Interviewer: The target is a bacterial RiboL-PSP-HEPN domain-containing protein, with this sequence: MFLSYLALYKILEYFYTSASESVLHQKVKAHIINPDFSHTKAKKIRDLIKIIRQFDTRLDELSALKLVLAEHFDKTELRQWIEEHETNNSPHFTEERTILNRSMRIDTSDNTIIPNIATRIYTIRNALVHNKEGEVARFVPYSGQEEVLQKEVQILLFLAEQLIIKTGKDITH

The starting minibinder is: MVSYFEKLFRAVKNGEDLVELYREFRSEVERRGGSLEAFAELMELFAIAVIRRSKDPEARREAREIKEEVRREYR

A model of the two together, with the target as the first chain:
Amino acid sequence: MFLSYLALYKILEYFYTSASESVLHQKVKAHIINPDFSHTKAKKIRDLIKIIRQFDTRLDELSALKLVLAEHFDKTELRQWIEEHETNNSPHFTEERTILNRSMRIDTSDNTIIPNIATRIYTIRNALVHNKEGEVARFVPYSGQEEVLQKEVQILLFLAEQLIIKTGKDITH
Amino acid sequence: MVSYFEKLFRAVKNGEDLVELYREFRSEVERRGGSLEAFAELMELFAIAVIRRSKDPEARREAREIKEEVRREYR
């Protein structure tokens, strides 16, 4: 398949960014509702600015990705997806592979499978961004990695589809 | 348990109805109260990829219809 890894990653980023924005909105509201708040007092405005600034640095992106995956998935369903996927295709995630100069493998029996999947995804995203932004030589293409990246795209598609559906939660009908 | 994206990829490969699958997926997202904003972004990404990369003119035509419907609905 020919889907862009970075474009699909942006879908996941939407989910962990949206959750973070809700937290910020809540904190800003709490500050403004406080009886001590006054929009005419410079100190109170500086305190509000500090809240916004601290939010921008509160969660790094990897930590936010780990949290959103942990909120919506459990270890069993992620293990099952990988095992079924590799049964229907070929072993990939469970075998040691060098991807963009990083050795990677998912142990499906590991209790930390959720953060391990998040770390894998984020590591690949960073390697791709680094090559686009800073590779001055432009002679280290990863065109030989395109086929491997399309295998990595498959877990992004699974996570994105499930997040789209799961964030709707309880329609109690 | 075959995901909607597995169905969509298969439909592109086999010349099956993409627009019908898109609407089924959209209906499921609506039924579950899922994120239509994320759904629209993902479907536009899929449609653009089909328009650019598929050799099947019918698949490209249907992908253009999906893209147009997504943009009209989501804006």
């Amino acid at each position: 398949m020919f889907l862009s890894y970075l474009a699909l990653y942006k879908i996941l980023e939407y989910f962990y960014t949206s959750a973070s924005e809700s937290v910020l909105h809540q904190k800003v509201k709490a500050h403004i509702i406080n009886p001590d708040f006054s929009h005419t007092k410079a100190k109170k405005i500086r305190d509000l600015i500090k809240i916004i600034r601290q939010f921008d640095t509160r969660l790094d992106e990897l930590s936010a990705l780990k949290l959103v995956l942990a909120e919506h998935f459990d270890k069993t369903e992620l293990r099952q997806w990988i095992e079924e996927h590799e049964t229907n295709n070929s072993p990939h995630f469970t075998e040691e592979r060098t991807i963009l100069n990083r050795s990677m493998r998912i142990d499906t029996s590991d209790n930390t499978i959720i953060p391990n999947i998040a770390t894998r995804i984020y590591t690949i995203r960073n390697a791709l961004v680094h090559n686009k932004e800073g590779e001055v030589a432009r002679f280290v293409p990863y065109s030989g990695q395109e086929e491997v990246l399309q295998k990595e795209v498959q877990i992004l598609l699974f996570l994105a589809e499930q997040l789209i559906i799961k964030t709707g939660k309880d329609i109690t009908h | 348990m075959v995901s909607y994206f597995e169905k969509l990829f298969r439909a592109v490969k086999n010349g099956e109805d993409l627009v019908e699958l898109y609407r089924e997926f959209r209906s499921e997202v609506e039924r579950r109260g899922g994120s239509l904003e994320a759904f629209a972004e993902l479907m536009e990404l899929f449609a653009i990829a089909v328009i650019r990369r598929s050799k099947d003119p019918e698949a490209r035509r249907e992908a253009r219809e999906i893209k147009e419907e997504v943009r009209r609905e989501y804006r």

Designer: All structures and binding effects here are computed, and would need experiments to confirm them.

Interviewer: What does F39R do to the binder?

Designer: Predicted affinity falls sharply. F39, in the binder's third helix, only grazes the target's I164, yet with arginine the complex cannot be modelled reliably. A charge may be poorly tolerated in this greasy spot.

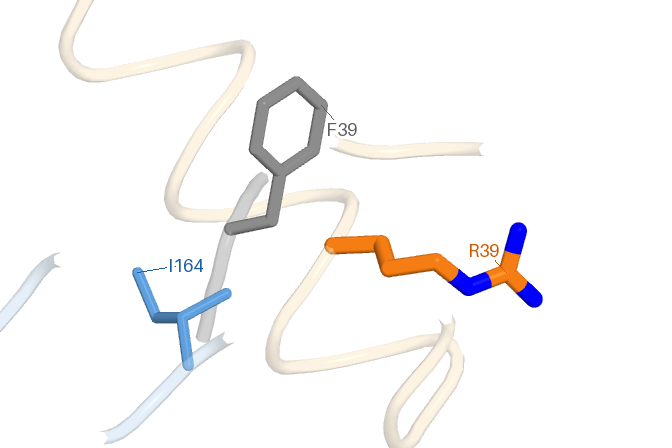
F39R is overlaid on the earlier design's pose near target I164, with the old side chain gray, the new one orange and the target blue. These views use one predicted model apiece and draw its polar contacts as dashes; some don't hold up in repeat predictions, and the text doesn't count them.

Interviewer: And F39Y, which keeps the ring?

Designer: Predicted affinity is again far lower, with no dependable placement of the binder. Tyrosine adds only a hydroxyl, so the space beside target I164 may be tight or unsuited to polar groups.

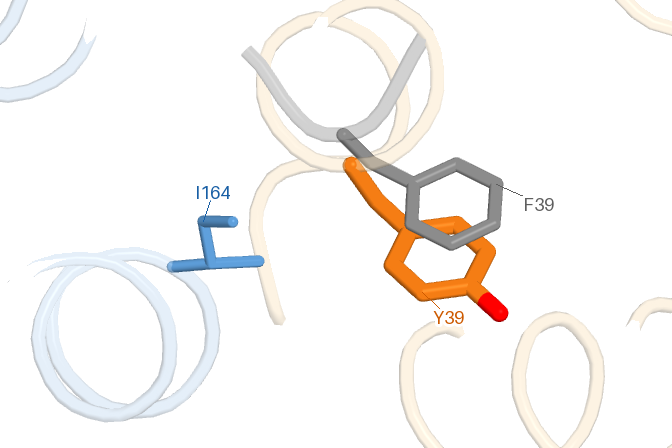
F39Y is shown beside target I164.

Interviewer: What about S35N, in the loop before the third helix?

Designer: Predicted affinity rises, and this mutant becomes the running best. Like serine, asparagine rests against target F15 and keeps a backbone hydrogen bond with target I164. It also hydrogen bonds to target Y14, plausibly because its amide reaches farther. Elsewhere, binder A49 gains contact with target L3.

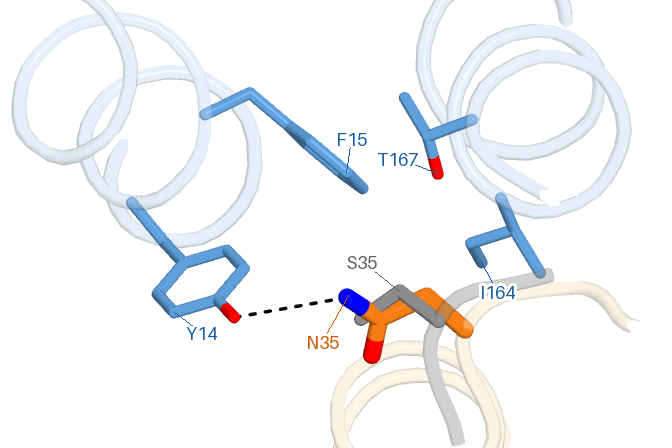
S35N is shown with target Y14, F15, I164 and T167.

Interviewer: With N35 in place, how does Y4R fare?

Designer: It brings a large drop in predicted affinity. Tyrosine, in the first helix, lies against target E161 and hydrogen bonds to it through the backbone. Arginine keeps that bond but loses the packing. Binder S3 gains a hydrogen bond to E161, while A49 leaves target L3. A ring seems more useful here than an opposite charge.

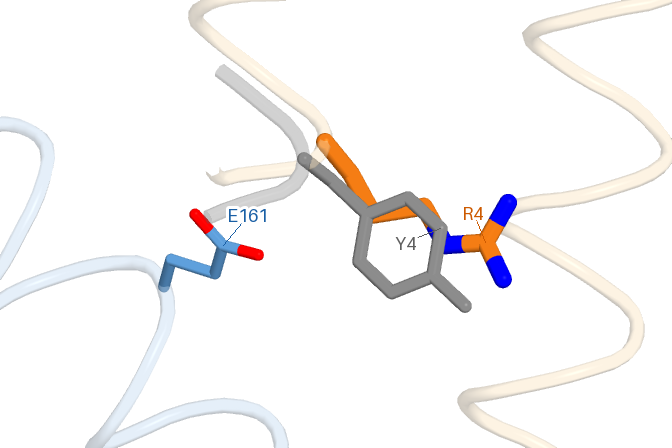
Y4R is shown next to target E161.

Interviewer: What happens with G33A?

Designer: Predicted affinity is lower. This loop glycine brushes target G168, K169 and I171. Alanine makes a backbone hydrogen bond with G168, and binder S3 and E41 gain contacts, but N35 loses its bond to target Y14 and A49 its contact with target L3. The loop may need glycine's flexibility.

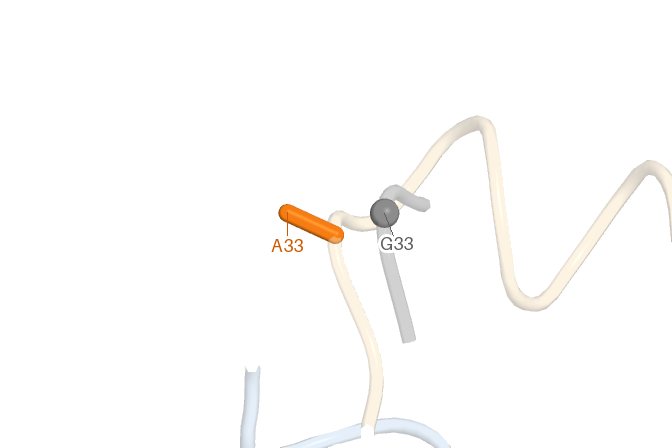
G33A is shown with no target residue close enough to draw.

Interviewer: And E37Q, early in the third helix?

Designer: Predicted affinity is essentially unchanged, so the running best stands. Glutamate now just skims target Y14, and glutamine makes no lasting contact. The negative charge appears to contribute little.

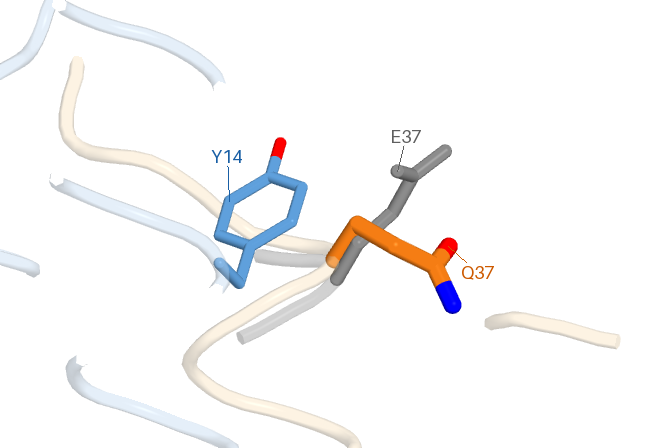
E37Q is shown near target Y14.

Interviewer: What does F39V do?

Designer: Predicted affinity falls a long way. In the running best, F39 sits against target I164, which valine hardly reaches. Binder N35 and A38 both lose contact with target F15, and N35 loses its backbone bond to I164. The ring may help hold this whole corner in position.

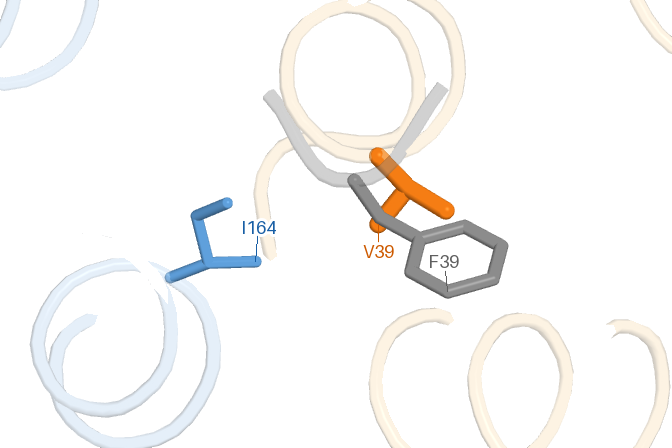
F39V is shown beside target I164.

Interviewer: How about F5W, in the first helix?

Designer: That mutant has much lower predicted affinity. Both rings lie against target L157 and E161, but tryptophan loses the backbone hydrogen bond to E161, and binder A49 parts from target L3. The larger ring probably nudges the helix out of place.

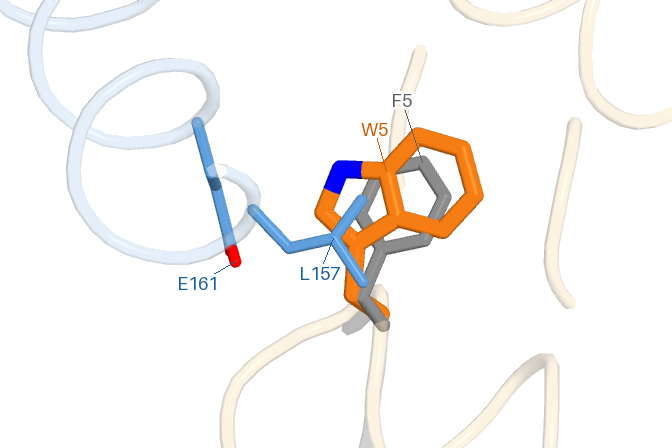
F5W is shown with target L157 and E161.

Interviewer: What if F39Y is made with N35 present?

Designer: Predicted affinity falls steeply here too. Tyrosine makes only glancing contact with target I164, where phenylalanine fits closely. The S3 bond to target E161 appears and the A49 contact with target L3 goes. Taken together, the substitutions at 39 suggest a need for both phenylalanine's size and its nonpolar character.

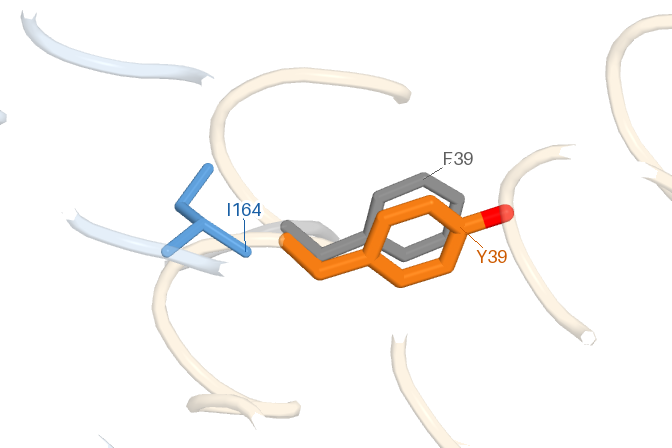
F39Y, in the N35 background, is shown beside target I164.

Interviewer: What comes of R32F, in the second helix?

Designer: Predicted affinity is far lower. Arginine leans on target I165, and with phenylalanine no trustworthy binding arrangement emerges. Arginine can offer its hydrocarbon stem while its tip stays in water, which a rigid ring cannot, though that explanation is speculative.

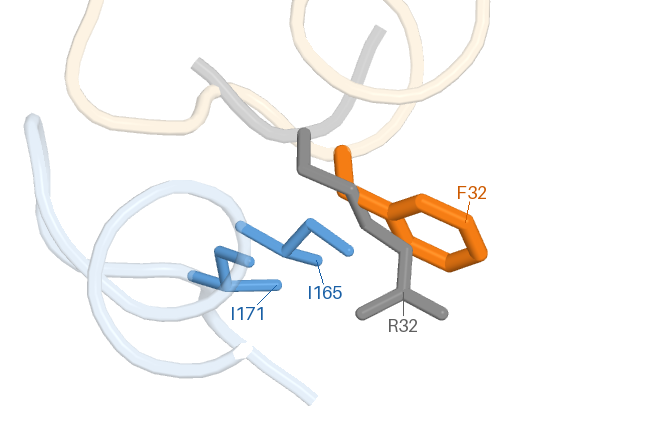
R32F is shown with target I165 and I171.

Interviewer: And Y4W?

Designer: Predicted affinity is higher, making this the running best. Tryptophan keeps both the backbone hydrogen bond and the packing against target E161, so the contacts alone don't explain the gain. A broader ring may cover the glutamate's stem better, consistent with arginine's result.

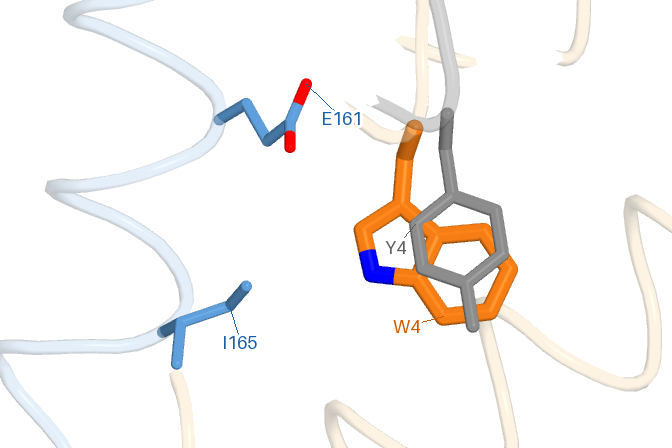
Y4W is shown with target E161 and I165.

Interviewer: Building on N35 and W4, what do E41F and L42M do together?

Designer: Predicted affinity drops heavily. Both are in the third helix. Position 41 touches target I11 before and after, while methionine keeps leucine's contacts with target I11 and I164 and adds L157 and A160. The wider contact doesn't explain the loss, and neither substitution can be blamed individually.

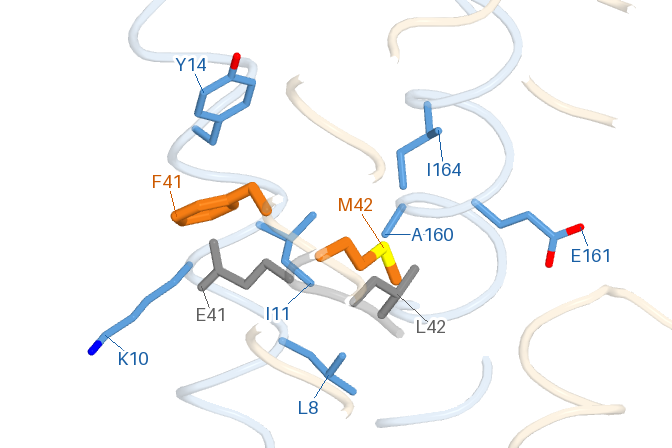
E41F and L42M are shown with target L8, K10, I11, Y14, A160, E161 and I164.

Interviewer: How does the pair E37R and R53Q fare?

Designer: Predicted affinity rises, and both join the running best. R37 has no stable target contact, where glutamate grazed Y14. Farther along the third helix, Q53 keeps arginine's contacts with target M1 and F2 and adds a hydrogen bond to the F2 backbone. Binder R32 gains a backbone bond with target K169 and F46 meets target M1, while E41 leaves target I11. The glutamine's bond is a plausible contributor, but the paired change leaves the credit unresolved.

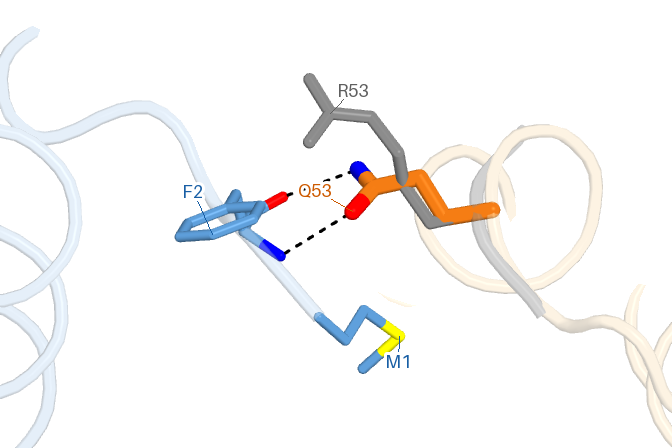
R53Q is shown with target M1 and F2.

Interviewer: What about V29E, in the second helix?

Designer: There is a large fall in predicted affinity, and the binder's placement becomes uncertain. Valine nestles against target I164. Glutamate would probably bury a charge there, not far from the target's own acidic E161.

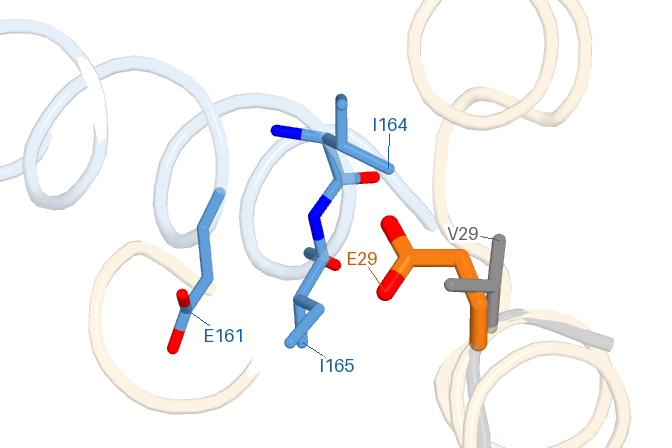
V29E is overlaid on the earlier design's pose with target E161, I164 and I165.

Interviewer: And G34V, in the loop?

Designer: Predicted affinity is much lower. Glycine lightly meets target I164, I165 and G168, whereas valine presses against I164 and G168. Binder R32, R37 and E41 gain contacts, but N35 loses its bond to target Y14, F25 leaves target E161, and the binder's M1 loses its backbone bond to target E84. As at 33, a side chain may distort the turn.

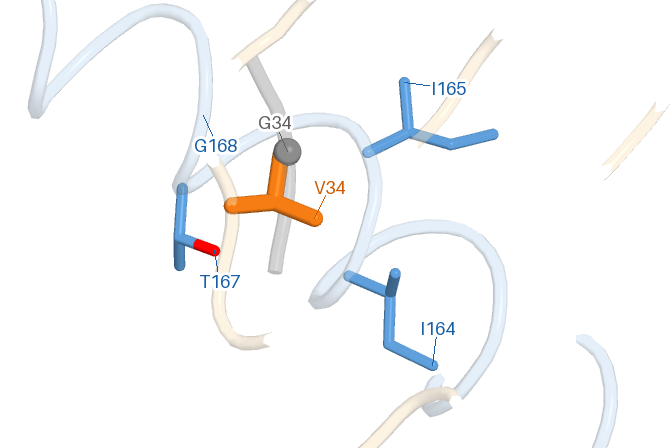
G34V is shown with target I164, I165, T167 and G168.

Interviewer: What does L45P do?

Designer: Predicted affinity falls markedly. Leucine, midway along the third helix, covers target A7 and L8, while proline merely brushes target L3. Hydrogen bonds to target E84, K169 and Y14 disappear, and binder R32 sits near the like-charged K169. Proline lacks the backbone NH a helix needs, so it likely bends this one.

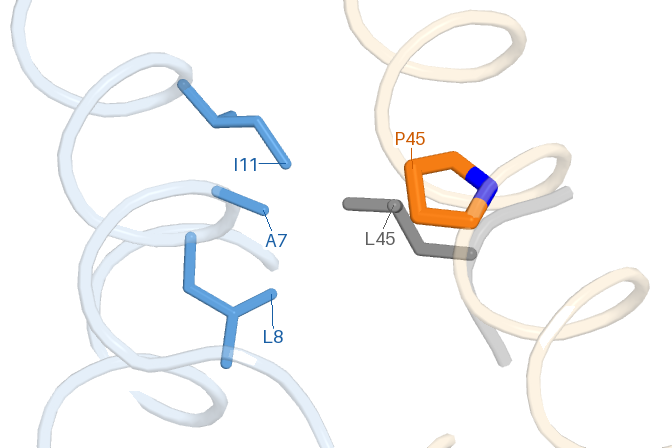
L45P is shown with target A7, L8 and I11.

Interviewer: Which design comes out best overall?

Designer: The one carrying Y4W, S35N, E37R and R53Q. Its predicted affinity is far higher than the starting design's, and its interface is modelled with confidence. Its sequence is: MVSWFEKLFRAVKNGEDLVELYREFRSEVERRGGNLRAFAELMELFAIAVIRQSKDPEARREAREIKEEVRREYR

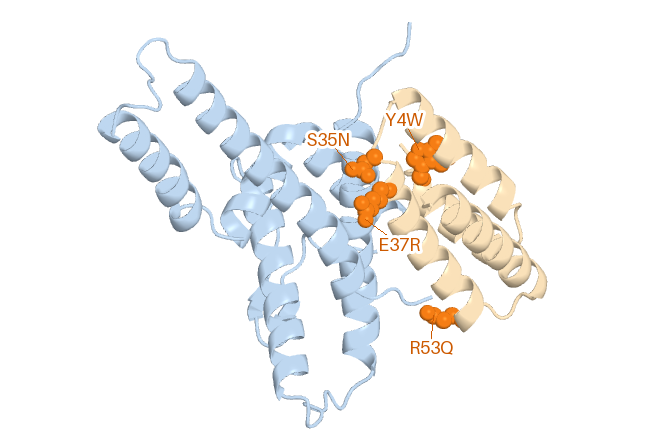
The final complex has the target in pale blue, the binder in pale orange and the changed side chains as orange spheres.

Interviewer: What does this target want from a binder?

Designer: The predictions favor nonpolar cover for the target's helices: binder V29, F39 and L42 around I164, L45 over A7 and L8, and F5 and F9 against L157. Beside target E161, they favor tryptophan at binder position 4 and phenylalanine at 5.

Around that core, they favor asparagine at 35 bonding to target Y14, arginine at 32 along target I165, and glycines at 33 and 34. Glutamine at 53 bonds to the target's N-terminal backbone, though its benefit is seen only alongside R37.

They disfavor charge at 29 or 39, tyrosine or valine at 39, arginine at 4, a bigger ring at 5, phenylalanine at 32, the F41 and M42 pair, and proline at 45. Extra contact is no guarantee of higher predicted affinity, particularly when existing hydrogen bonds are lost.